The nanobody in this example covers a largely helical surface of a DUF6455 domain-containing protein from Thalassovita, where exposed hydrophobic side chains lie among charged ones. All structures and binding outcomes described here come from computation rather than measurement.

Target sequence: MSFFDRLVRTVDLMPRLAQRLGINWQNRIDRDPYGAAEYRDALMRCAQCSNDGACRRWIEQVHTADAPPDYCANHALLLRLRDETRAEAAKTTAEPQD

Starting nanobody: QVQLQESGGGLVQAGGSLRVSCAASGRLFSVKIHAWFRQAPGKEREFLAAMLYKRVTFYGDSVRGRFTISRDYAKNSVDLQLDGLRPEDTAVYYCAAFERDEHERGLSYTFYWGQGTQVTVSS

Here is the predicted structure of the unmutated complex.
Amino acid sequence: MSFFDRLVRTVDLMPRLAQRLGINWQNRIDRDPYGAAEYRDALMRCAQCSNDGACRRWIEQVHTADAPPDYCANHALLLRLRDETRAEAAKTTAEPQD
Amino acid sequence: QVQLQESGGGLVQAGGSLRVSCAASGRLFSVKIHAWFRQAPGKEREFLAAMLYKRVTFYGDSVRGRFTISRDYAKNSVDLQLDGLRPEDTAVYYCAAFERDEHERGLSYTFYWGQGTQVTVSS
Repeated sequence: MSFFDRLVRTVDLMPRLAQRLGINWQNRIDRDPYGAAEYRDALMRCAQCSNDGACRRWIEQVHTADAPPDYCANHALLLRLRDETRAEAAKTTAEPQD
Repeated sequence: QVQLQESGGGLVQAGGSLRVSCAASGRLFSVKIHAWFRQAPGKEREFLAAMLYKRVTFYGDSVRGRFTISRDYAKNSVDLQLDGLRPEDTAVYYCAAFERDEHERGLSYTFYWGQGTQVTVSS
């Protein structure tokens, strides 16, 4: 199976999984080149992942979550992005009261 | 309906550069992937580069560092800059677009292909 075939097969999985954690990848890609580079690297990990079946099933059954599945090759990245997203939300909520 | 039109092919000396462009017409639903391929006589079609969104890019191993995919917003085209060209880069260069089929769980893609543009690299 070629790289391109693997990419096409898995391209939707990571962003759908990330959405369950509250992460908006489109926003991060649009903000700066580092967001786009992180997204590309995350997709590369997914294209080489052997857990795409389990990942697809998880996405279908889970509407919100605090963490990605333990097998996810992007586990550490997604936890960091989740934490950054939560910190941004808390800051926005606190600042308008001033 | 999507139609893709390649342009910018031609004859160039080894070590030279060339830019091929892919103009897309029509509206693509959920299209997030534009790509370039090439095919030399007697060989299988080879993946060169892909672009997702505005700037998420992937490159084939044989062209990494020599070819650069980019979007030209003024022309609404997806271009491939070909640098350091070699005779073995001689091929027909095809652009492609991949549209997500809206009726599935998001796992189906429709492929649109251009007619190709010839690139010939002389010694």

Numbering is sequential along each chain, without an antibody numbering scheme. Mutations are always in the nanobody, and the contact partners named are always in the target. Initially, the framework and CDR1 meet target Phe4, CDR2 reaches the area around Tyr39 and Arg40, and CDR3 lies by Val8 and Asp12. Each mutant is compared with the parent sequence, the best design so far, and replaces it only if computed binding goes up.

The first mutant combines F58A, G106H and L107Y. Nanobody Phe58 packs against target Phe3, Leu7, Arg40, Leu43 and Met44, Gly106 grazes Asp12, and Leu107 rests on Arg56. Computed binding goes down. Ala58 only brushes Met44, and neither new CDR3 residue makes a firm contact. Removing a ring from a broad, mostly hydrophobic patch is the likeliest cost.

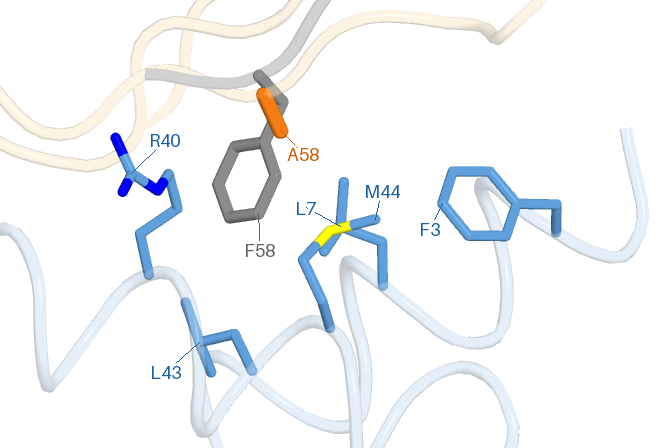
F58A with target Phe3, Leu7, Arg40, Leu43 and Met44; close-ups show old side chains gray, new ones orange and target residues blue. The close-ups each come from a single predicted structure, whose polar contacts are dashed; only those that persist from model to model count as bonds in the text.

Next come V56P, F58R and Y109F. Besides Phe58, these replace Val56, which contacts target Ile29, Ala36, Tyr39 and Arg40, and Tyr109, which touches Val8 and Val11 and hydrogen-bonds to Asp12. Computed binding drops sharply, and no reliable complex emerges. Proline may distort CDR2, while arginine would bring positive charge near target Arg40.

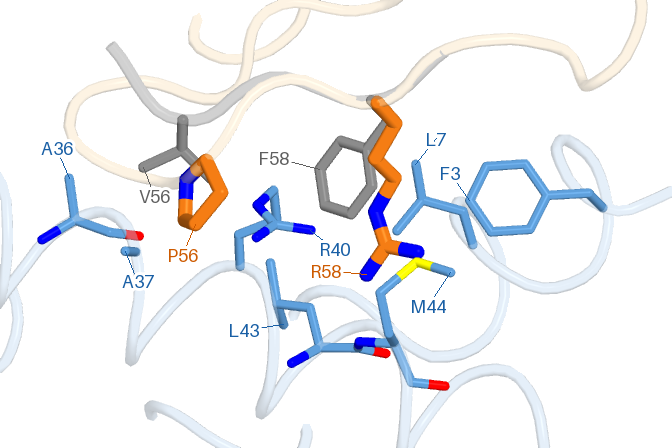
F58R and V56P laid onto the parent's pose, near target Leu7, Ala36, Arg40 and Met44.

F98V, R105G and G106R alter CDR3, where Phe98 leans on target Phe4, Arg105 has no stable partner and Gly106 skims Asp12. Computed binding holds steady. Val98 touches both Phe4 and Val8, and nanobody Phe111 now reaches Phe4, so a large ring at 98 seems dispensable.

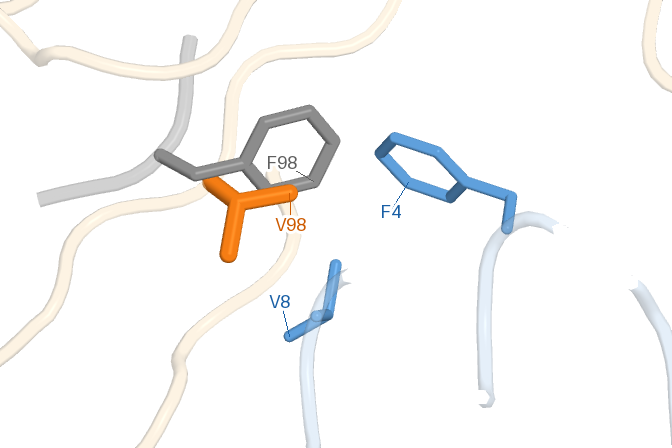
F98V beside target Phe4 and Val8.

Another mutant pairs G106R with R55N and V56M. Nanobody Arg55 hydrogen-bonds to the backbone of target Ile29 and Asp30 and touches Asp32 and Ala36, next to the site Val56 occupies. The result is a fall in computed binding. Asn55 loses those contacts, and Met56 keeps only Tyr39 and Arg40. A new salt bridge from Arg106 to target Glu60 apparently cannot offset the looser CDR2.

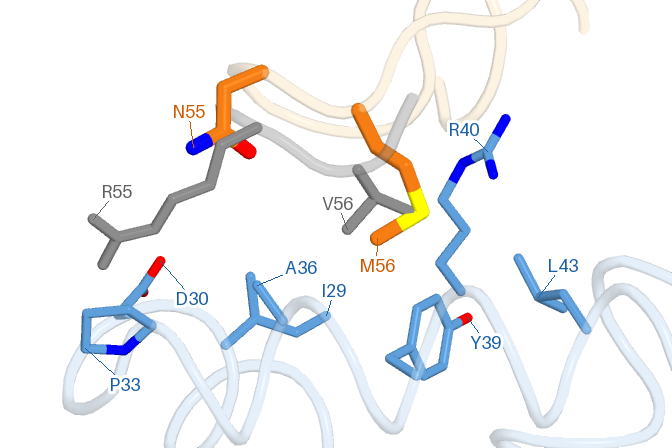
V56M and R55N near target Ile29, Asp30, Ala36, Tyr39 and Arg40.

Y53F, R55I and Y109I remove the polar groups from three side chains: Tyr53, which lies against target Gln26, Ile29 and Tyr39, the backbone-binding Arg55, and Tyr109, the partner of Asp12. Computed binding goes down. Phe53 retains only Tyr39, Ile55 only Ile29, and Ile109 only Val8. Lost hydrogen bonds and thinner packing could both contribute.

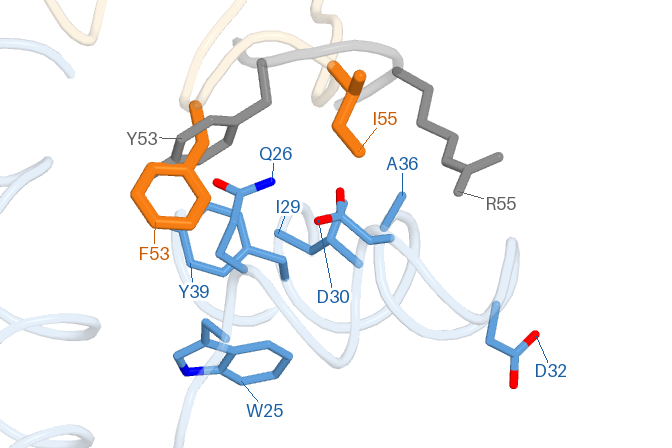
R55I and Y53F near target Gln26, Ile29, Asp30 and Tyr39.

With T57Q, F98Y and L107E, the residues replaced are Thr57, which brushes target Arg40, Phe98 on Phe4, and Leu107 on Arg56. There is no appreciable change in computed binding. Tyr98 contacts Val8 instead, and Glu107 forms salt bridges with Arg16 and Arg56. It also sits near target Asp12, so repulsion may cancel the gain.

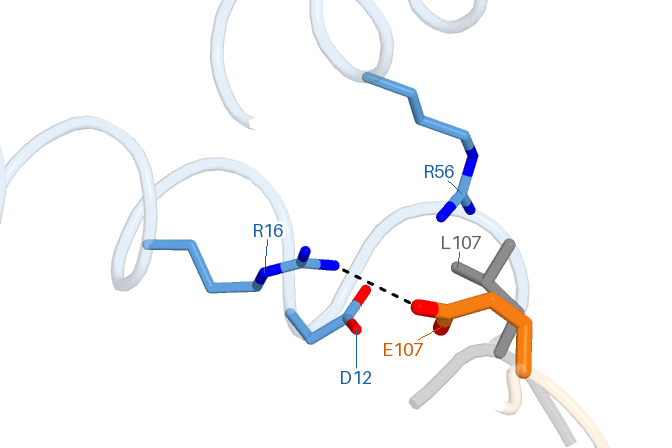
L107E with target Asp12, Arg16 and Arg56.

Y53N, R55S and F58Y together change the CDR2 residues that cover target Ile29, Tyr39 and the patch around Leu43. Computed binding goes down steeply, with no dependable pose to inspect. Plausibly, the two shorter side chains give up reach while tyrosine pushes a hydroxyl into nonpolar surroundings.

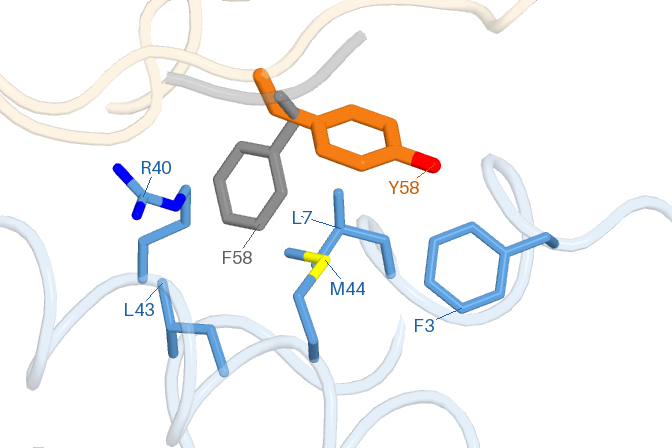
F58Y with target Phe3, Leu7, Arg40, Leu43 and Met44.

The next mutant carries L28T, S108R and F111Y. Nanobody Leu28 and Ser108 have no lasting target contact, and Phe111 just grazes Val8. Computed binding goes up, and all three mutations enter the parent sequence. The new residues make no additional contacts; elsewhere, Phe98 gains target Val8 and Arg55 leaves Ala36. These small shifts do not explain the improvement.

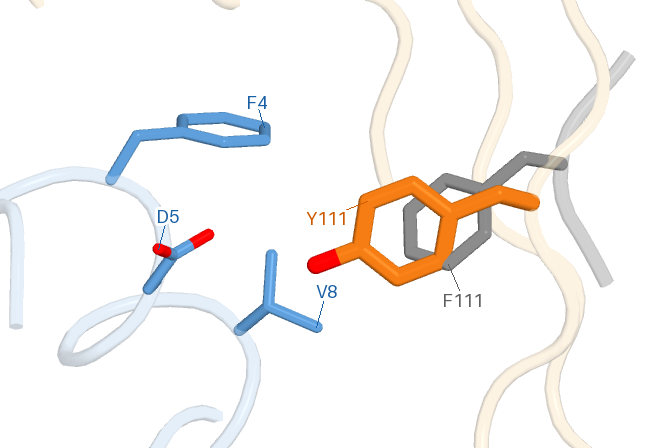
F111Y near target Phe4, Asp5 and Val8.

L52I, F58L and L107R follow. In the new parent, Leu52 lightly touches target Val11 and Leu43, Phe58 covers Leu7, Arg40, Leu43 and Met44, and Leu107 rests on Asp12. Down goes computed binding, although Ile52 packs against Leu7, Val11 and Leu43 and Arg107 pairs with Glu60. Leu58 misses Leu43, and nanobody Tyr109 loses Val11 and its bond to Asp12, which may outweigh those additions.

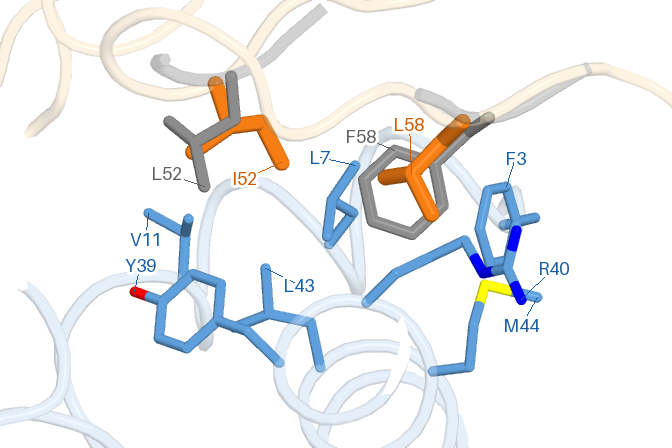
F58L and L52I among target Leu7, Val11, Arg40, Leu43 and Met44.

Y53F and R55I return, now with T57D. Nanobody Tyr53 still contacts target Gln26, Ile29 and Tyr39, Arg55 bonds to the Ile29 backbone, and Thr57 skims Arg40. Computed binding falls a long way. Phe53 and Ile55 again keep one partner each, and Asp57 forms no salt bridge with Arg40. Contacts with Val8, Val11 and Asp12 also disappear, suggesting that the disturbance spreads beyond CDR2.

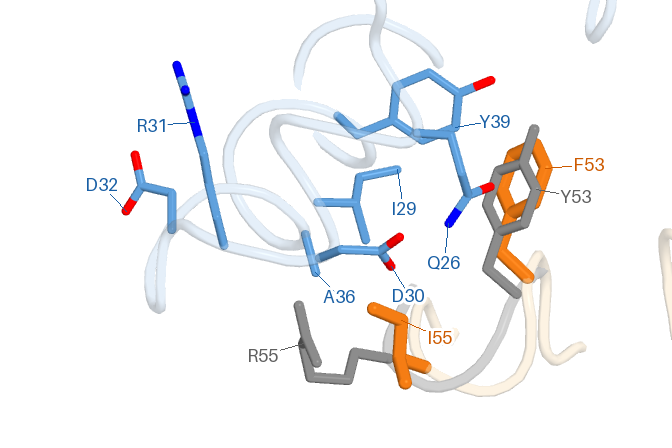
R55I and Y53F beside target Gln26, Ile29, Asp30 and Tyr39.

Now consider K54N, F98V and R100H. Nanobody Lys54 has no regular partner, Phe98 packs against target Phe4 and Val8, and Arg100 makes a salt bridge with Asp12. Computed binding rises, making this mutant the parent sequence. Val98 keeps both contacts, while Asn54 and His100 touch the target only lightly. Nanobody Tyr53 and Arg55 lose contacts, but Leu52 settles on Val11, and Tyr111 packs on Phe4 and hydrogen-bonds to Asp5. Smaller CDR3 side chains may let this helix sit closer, though F98V brought no gain in its earlier combination.

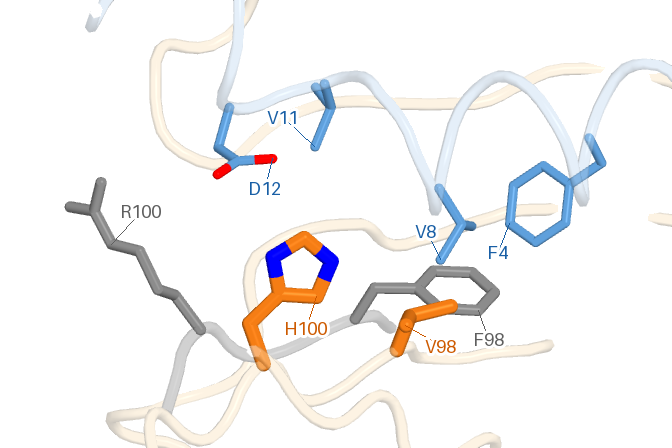
F98V and R100H with target Phe4, Val8, Val11 and Asp12.

I33V, Y109R and Y111V all act along that helix. Nanobody Ile33 and Tyr111 both touch target Phe4 and Val8, Tyr111 bonds to Asp5, and Tyr109 now contacts Val8 and Arg9, bonding to the latter's backbone. Computed binding goes down. Val33 scarcely reaches Phe4, Arg109 keeps only Val8, and Val111 loses contact, probably leaving the hydrophobic face poorly covered.

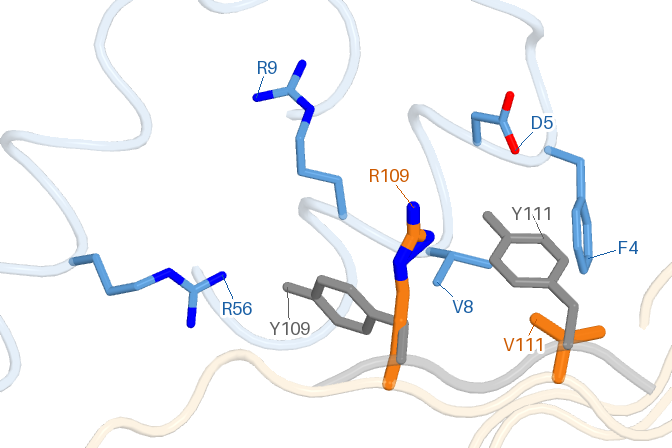
Y109R and Y111V near target Phe4, Asp5, Val8 and Arg9.

In L52K, T57L and Y109F, the outgoing residues are Leu52 on target Val11, Thr57, whose backbone bonds to Arg40, and Tyr109 on Val8 and Arg9. A large drop in computed binding follows. The pose shifts: Lys52 pairs with Asp12, Leu57 lands on Leu7 and Val11, and nanobody Val56 leaves Tyr39 and Arg40. Phe109 keeps its packing without the hydrogen bond. The new charge may favor a poorer docking position.

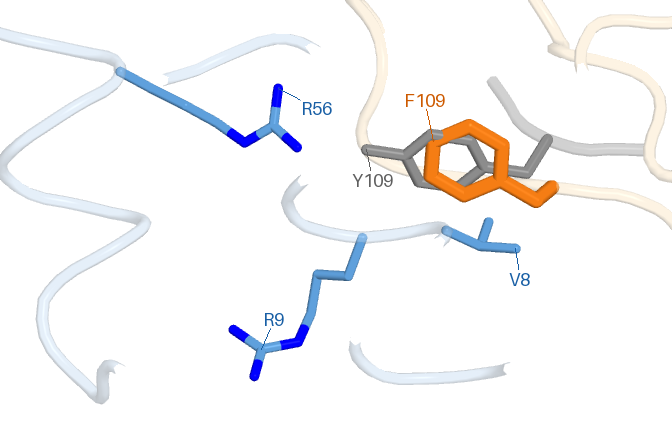
Y109F with target Val8, Arg9 and Arg56.

F29D and H103I change nanobody residues without stable contacts, while the accompanying Y111R replaces the tyrosine on target Phe4, Val8 and Asp5. Computed binding stays about level. Arg111 packs on Phe4 and forms a salt bridge with Asp5, so a long side chain with a suitable polar tip seems able to substitute here.

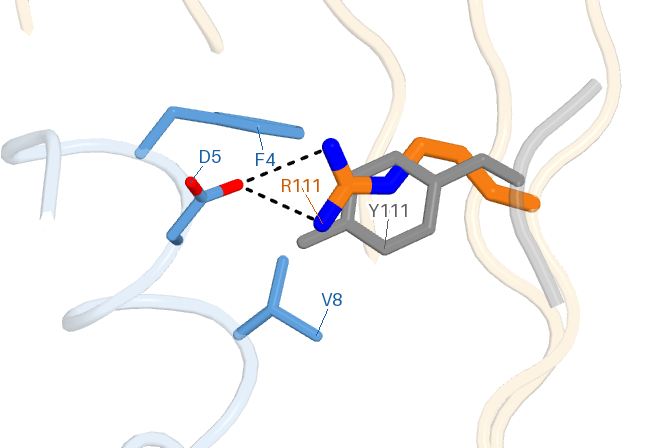
Y111R beside target Phe4, Asp5 and Val8.

L52R, Y109F and Y111L alter the leucine on target Val11 and the tyrosines that bond to Arg9 and Asp5. Computed binding plunges, and the complex cannot be modelled with confidence. A charge against Val11 and the removal of two hydroxyls are possible causes, but there are no contacts to tell them apart.

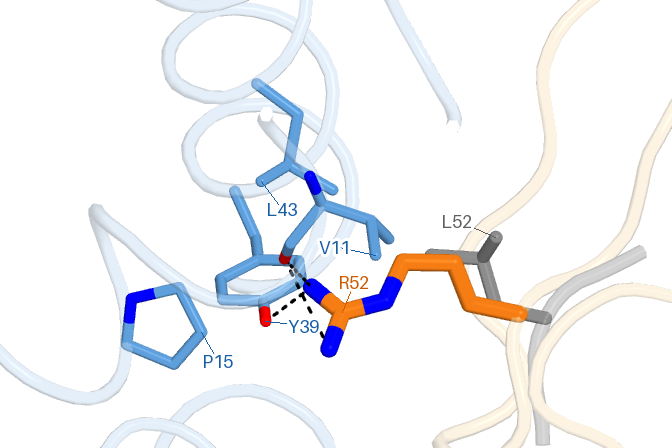
L52R with target Val11, Pro15, Tyr39 and Leu43.

The next combination is K32T, E102Y and Y109I. Nanobody Lys32 and Glu102 have no steady partners, while Tyr109 contacts target Val8 and Arg9. Computed binding goes up, and the parent sequence takes all three. Tyr102 packs against Asp12 and Arg16 and hydrogen-bonds to Asp12. Ile109 keeps Val8, and nanobody His100 now packs on Val8 and Val11 and bonds to the Val8 backbone. Trading an acid for a hydrogen-bond donor near Asp12 plausibly helps. Y109I also appeared in a losing mutant, so its own contribution is uncertain.

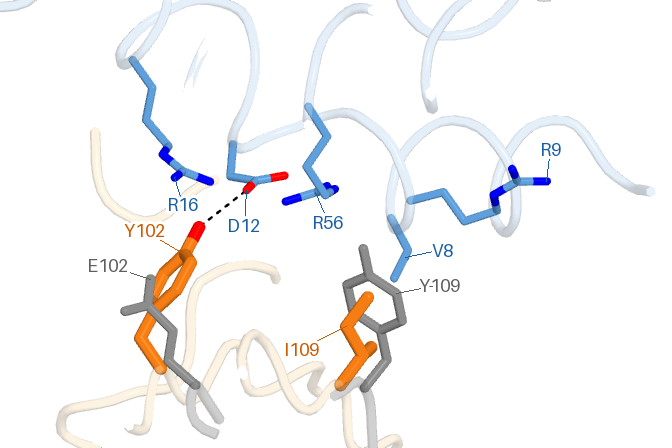
Y109I and E102Y near target Val8, Arg9, Asp12 and Arg16.

V56D, L107H and Y111N replace Val56 on target Ile29, Tyr39 and Arg40, Leu107, which brushes Asp12 and Arg56, and Tyr111 on Phe4, Val8 and Asp5. Computed binding goes down markedly. Asp56 retains only Arg40 and Asn111 loses contact, although His107 hydrogen-bonds to Arg56. Short polar residues seem ill suited to covering the two hydrophobic sites.

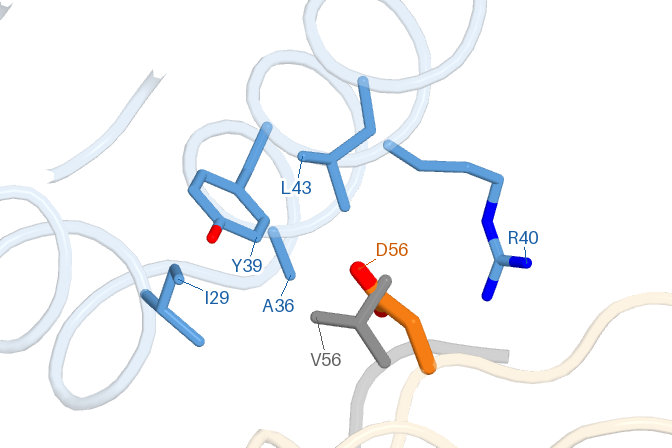
V56D among target Ile29, Ala36, Tyr39, Arg40 and Leu43.

L52W, V56L and Y102L change the residues on target Val11, on Ile29, Tyr39 and Arg40, and on Asp12 and Arg16, respectively. The fall in computed binding is large. Trp52 adds Tyr39 and Leu43, but nanobody Phe58 loses Leu43 and Leu56 trades Ile29 for Ala36, which suggests crowding. Leu102 keeps Arg16 but cannot hydrogen-bond to Asp12.

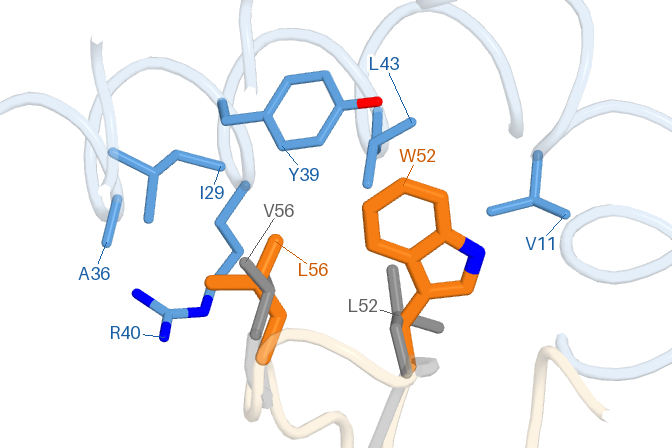
V56L and L52W near target Val11, Ile29, Tyr39 and Leu43.

L52N, V98S and H100S put small polar residues in place of Leu52 on target Val11, Val98 on Phe4 and Val8, and His100 on Val8 and Val11. Computed binding sinks substantially. Asn52 and Ser100 make only glancing contacts, and Ser98 loses Phe4. New hydrogen bonds from nanobody Tyr53 to Asp12 and Asn54 to Tyr39 apparently cannot replace that packing.

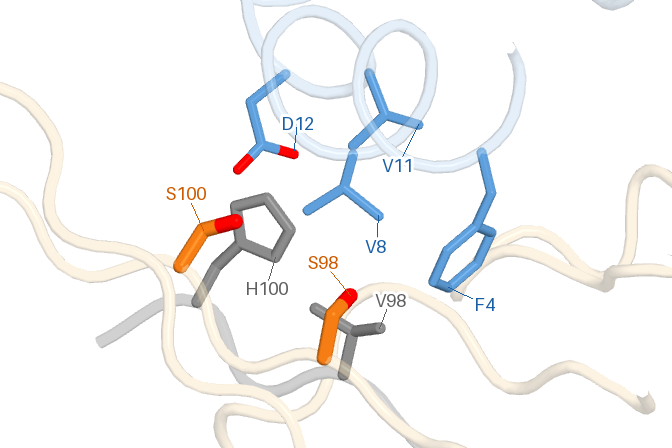
H100S and V98S with target Phe4, Val8, Val11 and Asp12.

The best design overall carries L28T, K32T, K54N, F98V, R100H, E102Y, S108R, Y109I and F111Y. Its computed binding is far above that of the start, and its interface is predicted with confidence.

Final nanobody: QVQLQESGGGLVQAGGSLRVSCAASGRTFSVTIHAWFRQAPGKEREFLAAMLYNRVTFYGDSVRGRFTISRDYAKNSVDLQLDGLRPEDTAVYYCAAVEHDYHERGLRITYYWGQGTQVTVSS

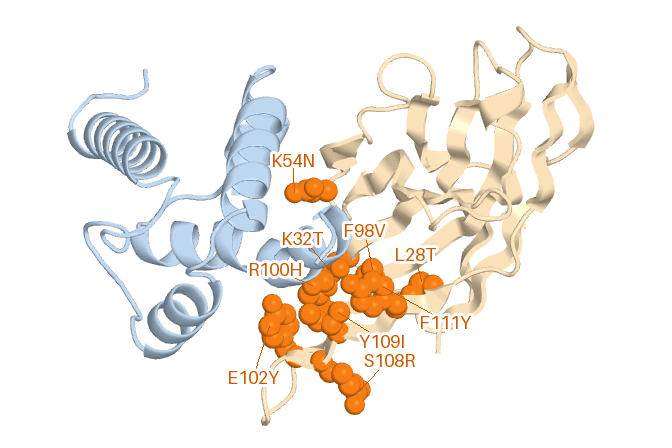
The final complex, with the target pale blue, the nanobody pale orange and side chains that differ from the start as orange spheres.

For this target, the predictions favor close hydrophobic cover of Phe4, Val8 and Val11, supplied by nanobody Ile33, Ala35, Phe37, Phe47, Leu52, Val98 and Ile109. In CDR2, they favor compact Val56 against target Ile29, Tyr39 and Arg40, and Phe58 across Phe3, Leu7, Leu43 and Met44. Around this core, they favor side chains that both pack and hydrogen-bond: nanobody His100 to the Val8 backbone, Tyr102 to Asp12, and Tyr111 to Asp5, where arginine also seems tolerated.

Because mutations were tested in groups, the cautions apply to combinations. Computed binding goes down in every mutant that changes nanobody position 52, 56 or 58, swaps out Arg55, or shortens Tyr111. The predictions argue against charge, small polar groups or excess bulk at the hydrophobic sites, and against giving up packing for a peripheral salt bridge.